# Side-chain changes in an antibody Fv against a bacterial ester cyclase

The starting design is an antibody Fv modelled against helices and loops of a bacterial ester cyclase.

Target sequence: MTQLRDFATRYTAAWCSQDAANVQKFFAPSGSLMINGGTSSVGRSAITQAAQGFMTAFPDLKVYMDDLVETQGKILYHWTFEGTHSETGKRVRISGFESWRIGDDGLIAESLGNFDAADLERQIKGANS

Starting design: VH: QVQLVQSGAEVKKPGASVKVSCKASGYTFTNYDLNWMRQAPGQGLEWMGWISPLVGDTTYADKFQGRVTFTLDTSISTAYMELSRLRSDDTAVYYCARNMLHPFVPAGSKWGQGTLVTVSS VL: DVVMTQSPLSLPVTLGQPASISCRSSQSLVLSNGLSYLHWYLQKPGQSPQLLIYLASYAFWGVPDRFSGSGSGTDFTLKISRVEAEDVGVYYCMQTFQDPQTFGQGTKLEIK

Here is the predicted structure of the unmutated complex.
């Protein structure tokens, strides 16, 4: 748990770093990231592109680790992110989680991310009055 | 102020190749993926594929696999599309398009002005 | 490949009247995130396409509020509440649910 919590703390810091290449280092070379059951980003190159999409849209992106739960060979990494969308100027705050499978190399072999994507779109547009 | 400026019209013979350029300005070139589309005269739009300037990855629509190559010169913020072994049905306006500013929606929002490529004997 | 079918292909409209364009996909465009990866474009005469609606129902930044999109899964509609002269052109739906990304055939909107 302490070693895993240190890993998750560094992972969180990578997302706050404004350098998408820092995120891919936490994944196995063949590791994958899938957000909300969407297209899977497989391999470190694709994961860098996925992270860059968030960092480009939210140049002030901050991520907080809310909880870390270890259960039956999976790790649930609960997070909140906040930022300002650089084209609409709207501030967003979204919570969600990633389900990790950690491989024998101590790196993320598979991450399944989940958050309310419709709520994110509503906040980006500012139509939540 | 975001602009994609494409190279000028070209006339080619069947069997030749064409290389269309797309110069980006007003944004950080490596932060956005670029799509290539074409539109035959009087016809609809057709997606050819995309390239990531950040990592150099490409995807080509199966129809163009083996004939199209996307390349970059990041030092001048320019993307290129080269189509080889041209046929008369490759006559079209070719467009580059940058994706909208969204973390996971790959929809082109800023398009170049288009490049007419005419293939005739 | 996902086939996108638009209706009508030609749409003459009187200025100030509403217009509606239908788009149907050969398979569902909904990912497990609940969003439909369907977008609407307008190509005005002599111009490059411009994005109007993304993810079926969200107006792109700066698009007039007379444009709206609806639908989910396989059936989608673009509506213009009051057609203006500048709305003349060809409207395309496009899916980015899977590669190859594909467009509908286009709907040519004209003023009668």
């Amino acid at each position: 748990m302490t070693q895993l919590r240190d890993f998750a703390t560094r992972y969180t810091a990578a997302w706050c770093s404004q350098d998408a290449a820092n995120v891919q280092k936490f994944f196995a070379p063949s590791g994958s990231l899938m957000i909300n059951g969407g297209t899977s980003s497989v391999g470190r190159s694709a994961i860098t592109q996925a992270a860059q999409g968030f960092m480009t849209a939210f140049p002030d992106l901050k991520v907080y680790m809310d909880d870390l739960v270890e259960t039956q060979g999976k790790i649930l990494y609960h997070w909140t992110f906040e930022g300002t969308h650089s084209e609409t100027g709207k501030r967003v705050r979204i919570s969600g989680f990633e389900s990790w499978r950690i491989g024998d190399d101590g790196l993320i072999a598979e991450s399944l991310g989940n958050f309310d994507a419709a709520d994110l779109e509503r906040q980006i547009k500012g139509a939540n009055s | 102020q975001v602009q994609l400026v494409q190279s000028g019209a070209e006339v080619k013979k069947p069997g030749a190749s064409v290389k269309v350029s797309c110069k980006a300005s007003g944004y950080t070139f490596t932060n956005y993926d670029l799509n290539w589309m074409r539109q035959a005269p009087g016809q609809g739009l057709e997606w050819m594929g995309w390239i990531s300037p950040l990592v150099g990855d490409t995807t080509y629509a199966d129809k163009f696999q083996g004939r199209v190559t996307f390349t970059l010169d990041t030092s001048i913020s320019t993307a290129y599309m080269e189509l080889s072994r041209l046929r008369s049905d490759d006559t079209a306006v070719y467009y580059c398009a940058r994706n909208m500013l969204h973390p996971f929606v790959p929809a082109g929002s800023k398009w170049g002005q288009g490049t007419l490529v005419t293939v005739s004997s | 490949d996902v086939v996108m079918t638009q209706s009508p292909l030609s749409l003459p409209v009187t200025l100030g009247q509403p217009a509606s364009i239908s788009c149907r996909s050969s398979q569902s465009l909904v990912l497990s995130n609940g969003l439909s990866y369907l977008h609407w474009y307008l190509q005005k005469p002599g111009q490059s396409p411009q994005l109007l609606i993304y993810l079926a129902s969200y107006a792109f930044w700066g698009v007039p509020d007379r444009f709206s999109g609806s639908g989910s899964g396989t059936d989608f509609t673009l509506k213009i509440s009051r057609v203006e002269a500048e709305d003349v052109g060809v409207y395309y739906c496009m899916q980015t649910f899977q590669d190859p990304q594909t467009f509908g055939q286009g709907t040519k909107l004209e003023i009668k």

The heavy chain lies along the target helix bearing Gln49 and Thr56, and its CDR-H3 loop reaches target Phe54, His85 and Glu121. The light chain meets the target's Asn36 loop and the helix bearing Glu121 and Lys125. Numbering is sequential along each chain. All structures and binding outcomes here are computed, and none is measured.

## Light-chain Leu35Phe

Light-chain Leu35, in CDR-L1, rests against target Ala117 and Ala118. Will phenylalanine let the binder engage the target more strongly?

Result: No, far less strongly, by prediction. The mutant cannot be placed reliably on the target. A rigid ring may be too bulky so close to the helix.

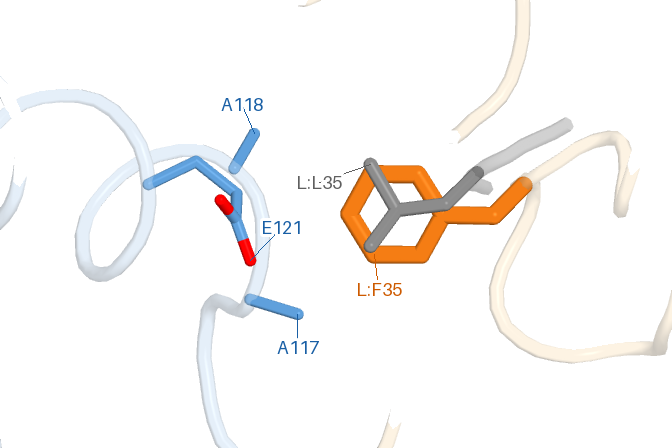
Light-chain Leu35Phe near target Ala117, Ala118 and Glu121, with the old side chain gray, the new one orange and target residues blue. Dashes in these pictures mark polar contacts in a single prediction; some don't hold up in repeat predictions, and the text doesn't count them.

## Light-chain Tyr54Trp and Ala59Tyr

Light-chain Tyr54, in the framework, hydrogen-bonds to target Glu121, while the backbone of Ala59 in CDR-L2 bonds to target Lys125. How does enlarging both rate for binding?

Result: Very harmful, most likely. No dependable binding arrangement is predicted. Losing the hydroxyl at position 54 or crowding either site could be responsible.

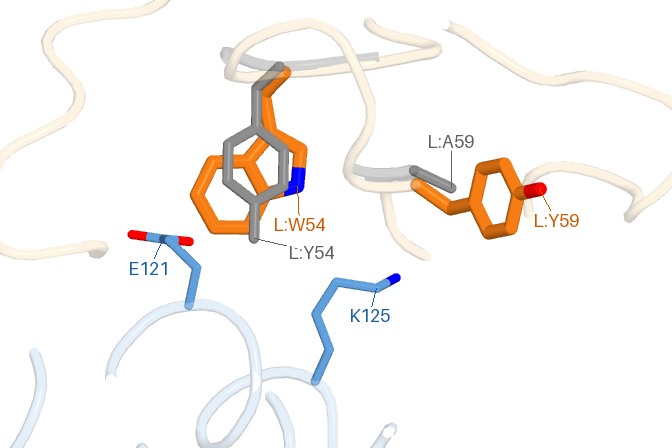
Light-chain Tyr54Trp and Ala59Tyr, overlaid on the earlier design's pose, with target Glu121 and Lys125.

## Heavy-chain Pro103Gln

Heavy-chain Pro103, in CDR-H3, sits against target Phe54. How does a glutamine mutant fare compared with the best design so far?

Result: It is predicted to fare far worse, and its position on the target is uncertain. Proline probably both shapes the loop and offers a nonpolar surface to the aromatic ring.

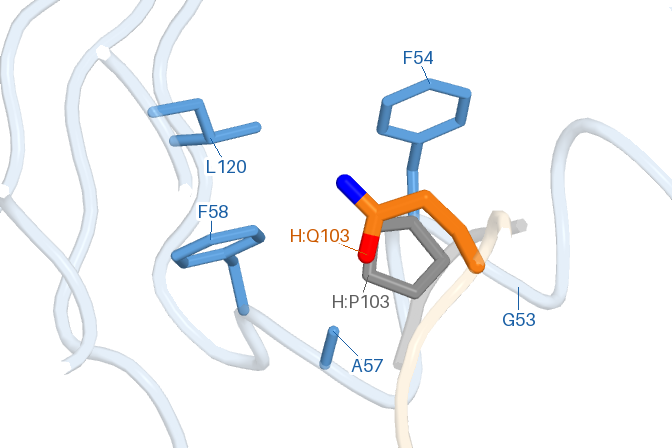
Heavy-chain Pro103Gln with target Phe54, Ala57 and Phe58.

## Light-chain Tyr54Lys

Here the light-chain tyrosine that bonds to target Glu121 changes alone. What effect does lysine have on affinity?

Result: Predicted affinity decreases sharply, with no trustworthy model of the complex. A positive charge near glutamate apparently cannot replace a hydroxyl held in place by a ring.

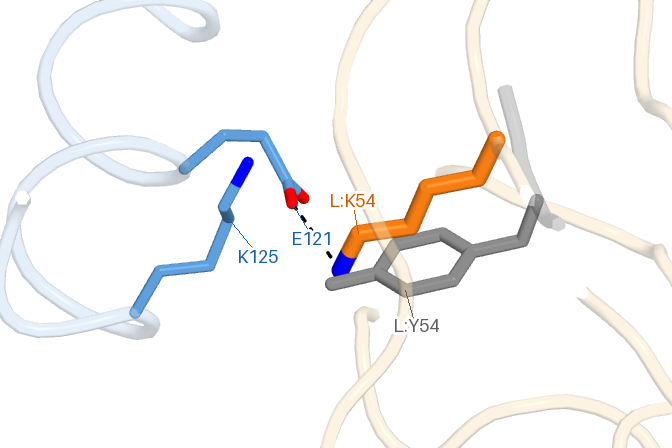
Light-chain Tyr54Lys with target Glu121 and Lys125.

## Heavy-chain Asp33Thr

Heavy-chain Asp33, in CDR-H1, only grazes target Gln49. Will threonine make the binder hold the target more strongly?

Result: Yes, far more strongly in the prediction, and the change is carried forward. Threonine also just brushes Gln49, but other heavy-chain contacts appear: the Asn31 backbone bonds to target Thr56, Val55 meets target Thr48, and Pro103 meets target Phe58. Removing a poorly paired charge may let the surfaces settle together.

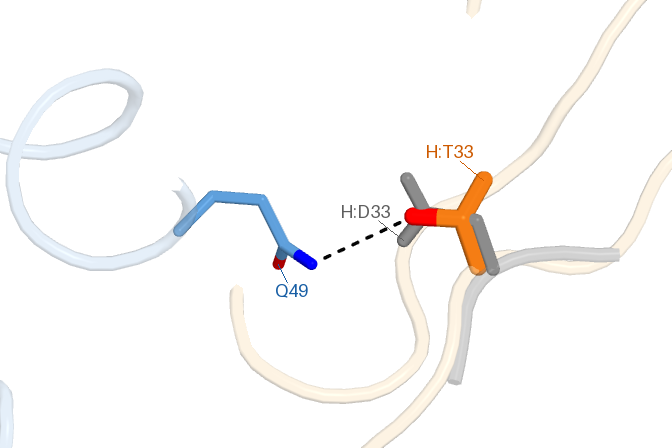
Heavy-chain Asp33Thr beside target Gln49.

## Heavy-chain His102Thr and Pro103Leu

In CDR-H3, His102 touches and hydrogen-bonds to target Glu121, and Pro103 now lies against target Phe54 and Phe58. How do threonine and leucine rate as replacements?

Result: Very harmful to binding, most likely, as the prediction yields no reliable complex. Threonine may be too short to reach Glu121, and leucine may loosen the loop, but their effects cannot be separated.

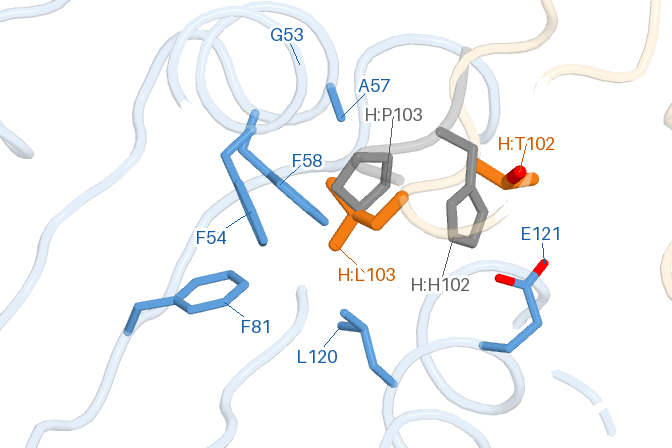
Heavy-chain His102Thr and Pro103Leu with target Phe54, Phe58 and Glu121.

## Heavy-chain Leu101Tyr

Heavy-chain Leu101, in CDR-H3, touches target Thr56, Ala57, His85, Ser86 and Glu87, and its backbone bonds to His85. How does tyrosine fare against the best design so far?

Result: It fares worse in the prediction. The backbone bond and contacts with Ser86 and Glu87 remain, but packing against Thr56, Ala57 and His85 is lost. The large ring probably fits poorly between the target's helix and loop.

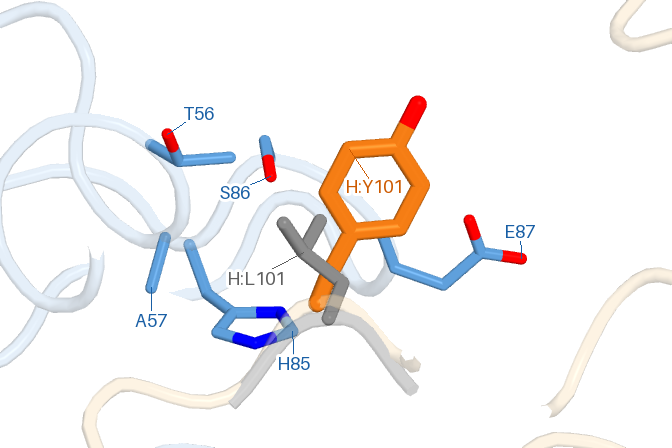
Heavy-chain Leu101Tyr with target Thr56, Ala57, His85, Ser86 and Glu87.

## Light-chain Ser32Arg

Light-chain Ser32, in CDR-L1, now bonds to the backbone of target Gly37 through both its hydroxyl and its own backbone. What does arginine do to affinity?

Result: No discernible effect is predicted, so serine stays. Arginine keeps the bond between backbones and leans against Gly37, suggesting that the hydroxyl is dispensable.

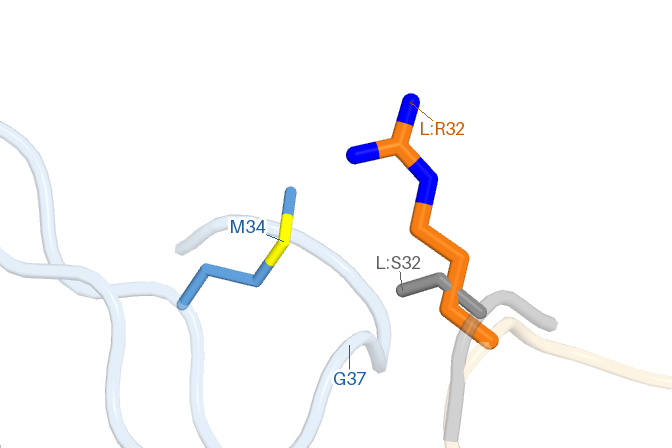
Light-chain Ser32Arg with target Met34 and Gly37.

## Heavy-chain Asn31His and light-chain Ala59Gln

Heavy-chain Asn31, in CDR-H1, hydrogen-bonds to target Gln52 and meets target Thr56 through packing and a backbone bond. The backbone of light-chain Ala59 bonds to target Lys125. Will these changes let the binder engage more strongly?

Result: Yes, stronger binding is predicted, and both are kept. His31 lies against Gln52 and Thr56 without the former hydrogen bonds, while Gln59 retains the backbone bond. The histidine ring may cover the helix better, though either change could supply the gain.

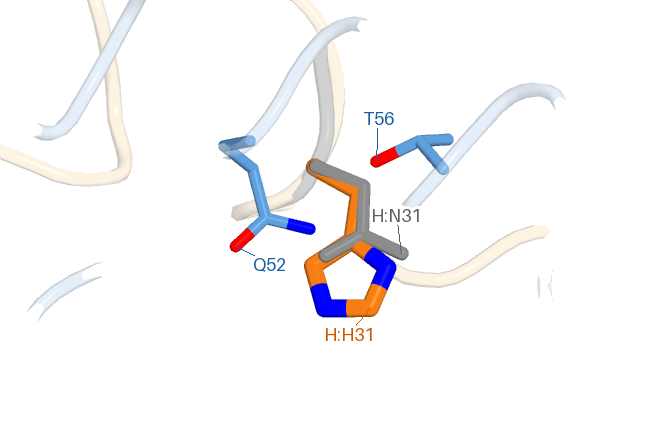
Heavy-chain Asn31His with target Gln52 and Thr56.

## Heavy-chain Leu54Phe

Heavy-chain Leu54, in CDR-H2, rests on target Thr48 and Gln52. How does phenylalanine rate here?

Result: Harmful to predicted binding. The ring touches the same residues, but heavy-chain Thr33 loses a hydrogen bond it now makes to target Gln49. Light-chain Gln59 also switches from backbone to side chain in bonding to target Lys125. The extra bulk may shift how the binder sits.

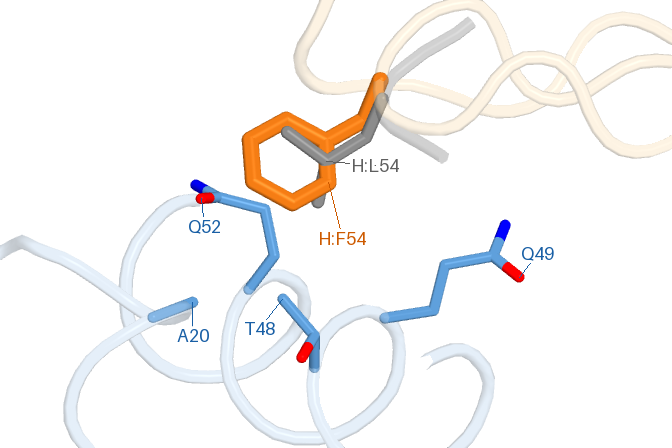
Heavy-chain Leu54Phe with target Thr48, Gln49 and Gln52.

## Heavy-chain Thr33Ile

Heavy-chain Thr33 hydrogen-bonds to target Gln49 in the best design so far. How does an isoleucine mutant fare by comparison?

Result: It is predicted to fare better and is carried forward. Isoleucine trades the bond for packing against Gln49. Heavy-chain Val55 gains contact with target Ser45, while light-chain Trp61 loses its bond to target Glu87. The progression from aspartate through threonine to isoleucine suggests that this site prefers nonpolar surface.

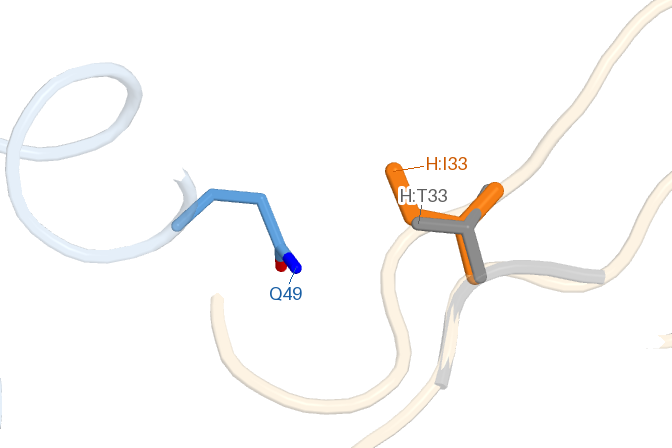
Heavy-chain Thr33Ile beside target Gln49.

## Heavy-chain Asp57Met

Heavy-chain Asp57, in CDR-H2, hydrogen-bonds to target Ser45. How does methionine affect affinity?

Result: Computed affinity shows no discernible change, and aspartate stays. Methionine lies against target Ser45 and Ala46, while light-chain Asn33 and Leu35 gain contact with target Ala117 and Ala118, respectively. The added packing may offset the lost bond.

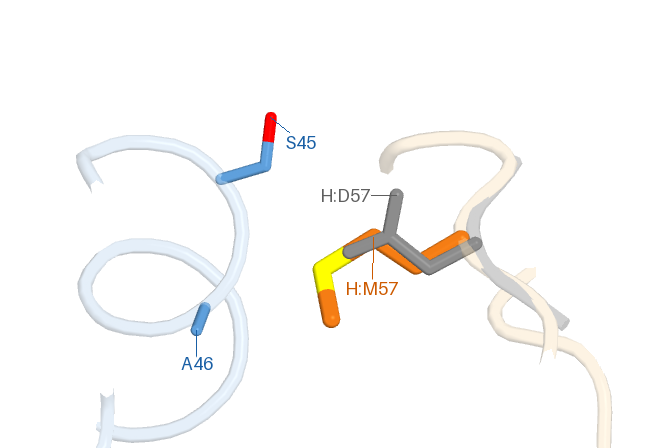
Heavy-chain Asp57Met with target Ser45 and Ala46.

## Light-chain Ser32Gly

The hydroxyl of light-chain Ser32 bonds to the backbone of target Gly37. Will glycine let the binder engage more strongly?

Result: No, about as strongly, by prediction, so serine is retained. Glycine makes only glancing contact with target Asn36 and Gly37. As with arginine, losing the hydroxyl seems to cost little.

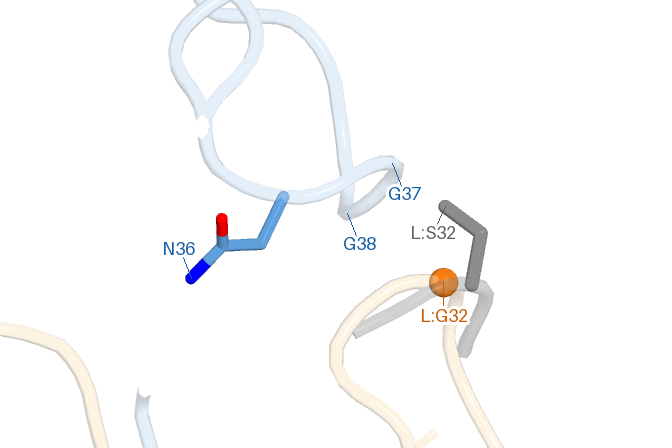
Light-chain Ser32Gly with target Asn36, Gly37 and Gly38.

## Light-chain Asn33Gln and Leu55Lys

Light-chain Asn33, in CDR-L1, touches target Asn36, and their backbones share a hydrogen bond. Leu55, in CDR-L2, rests against target Glu121. How does this pair of changes rate?

Result: Very harmful to binding, the prediction suggests. Gln33 still touches Asn36 but exchanges the backbone bond for bonds to target Asn114 and the target Phe115 backbone. Lys55 scarcely reaches Glu121. Elsewhere, heavy-chain Phe104 meets target Leu120, light-chain Tyr54 meets target Lys125, and light-chain Trp61 bonds to target Glu87. The losses may outweigh these gains, but neither change can be blamed alone.

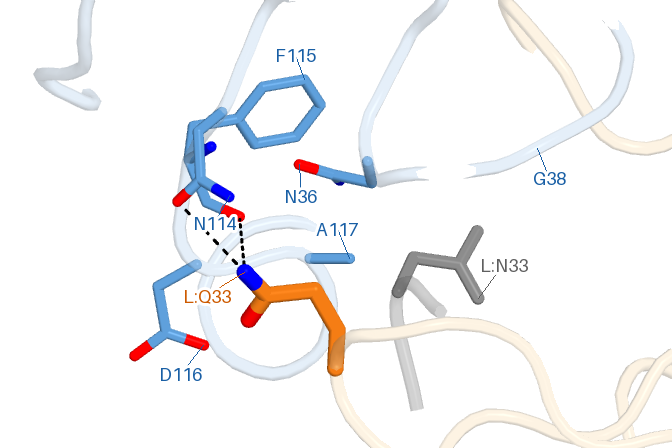
Light-chain Asn33Gln with target Asn36, Asn114 and Phe115.

## Heavy-chain Leu101His

Heavy-chain Leu101 still spans target Thr56, Ala57 and His85 through Glu87. How does histidine fare compared with the best design so far?

Result: It is predicted to fare about equally and is not kept. Histidine preserves the backbone bond and most packing, adding hydrogen bonds to target Ser86 and the Thr56 backbone. Target Glu87 gains a salt bridge with heavy-chain Arg98 and trades packing for a hydrogen bond with light-chain Trp61. The cost of burying a polar ring may cancel these gains.

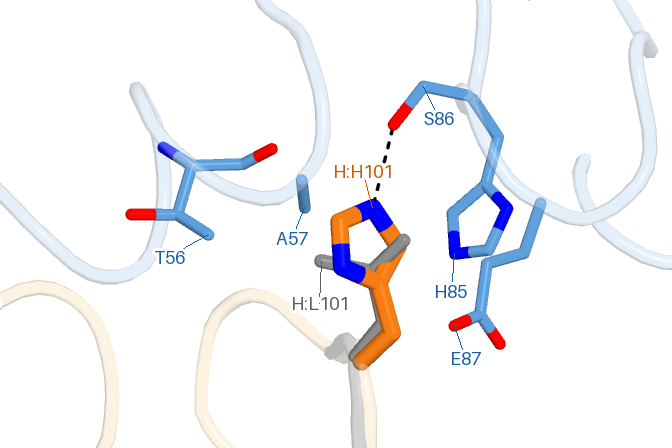
Heavy-chain Leu101His with target Thr56, His85, Ser86 and Glu87.

## Heavy-chain Leu101Ala

Heavy-chain Leu101 lies between the target's Thr56 helix and Glu87 loop, its backbone bonded to target His85. What does trimming it to alanine do to affinity?

Result: Predicted affinity increases, and the change is kept. Alanine holds the backbone bond and packs only against Glu87, which gains a salt bridge with heavy-chain Arg98 and a hydrogen bond with light-chain Trp61. The histidine mutant gains those too, so alanine's advantage may come from less crowding.

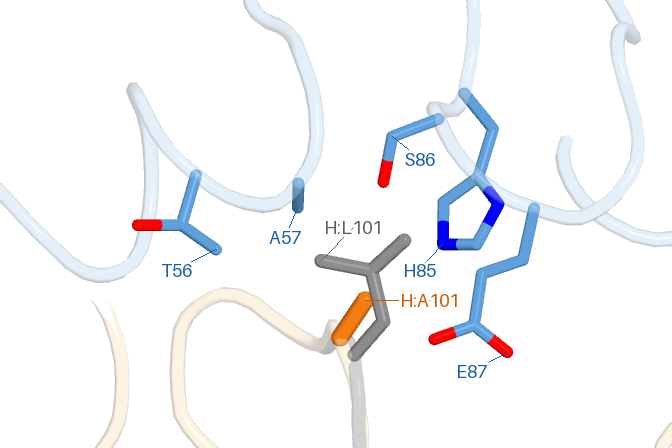
Heavy-chain Leu101Ala with target Thr56, Ala57, His85 and Glu87.

## Which design comes out best?

The best design carries heavy-chain Asn31His, Asp33Ile and Leu101Ala with light-chain Ala59Gln. It is predicted to bind far better than the start, and its interface is modelled with confidence.

Final design: VH: QVQLVQSGAEVKKPGASVKVSCKASGYTFTHYILNWMRQAPGQGLEWMGWISPLVGDTTYADKFQGRVTFTLDTSISTAYMELSRLRSDDTAVYYCARNMAHPFVPAGSKWGQGTLVTVSS VL: DVVMTQSPLSLPVTLGQPASISCRSSQSLVLSNGLSYLHWYLQKPGQSPQLLIYLASYQFWGVPDRFSGSGSGTDFTLKISRVEAEDVGVYYCMQTFQDPQTFGQGTKLEIK

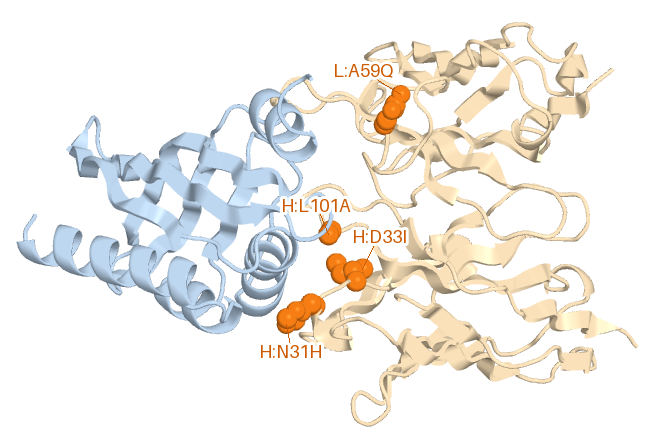
The whole final complex, with the target pale blue, the binder pale orange and side chains that differ from the start as orange spheres.

## What does this target want from a binder?

The predictions favor keeping heavy-chain Pro103 against target Phe54 and Phe58, light-chain Tyr54 bonded to target Glu121, and light-chain Leu35 beside target Ala117. Heavy-chain His102 and light-chain Asn33 and Leu55 also seem worth keeping, though that evidence comes from paired changes.

On the heavy chain, they favor a branched nonpolar side chain at 33 and a small one at 101, with Arg98 joining light-chain Trp61 at target Glu87. Heavy-chain His31 and light-chain Gln59 are favored as a pair, while light-chain 32 and heavy-chain 57 tolerate the alternatives tried.

They disfavor large aromatic rings at light-chain 35 and heavy-chain 54 and 101, aspartate at heavy-chain 33, and lysine at light-chain 54. Extra contacts or a nearby opposite charge do not by themselves improve predicted binding.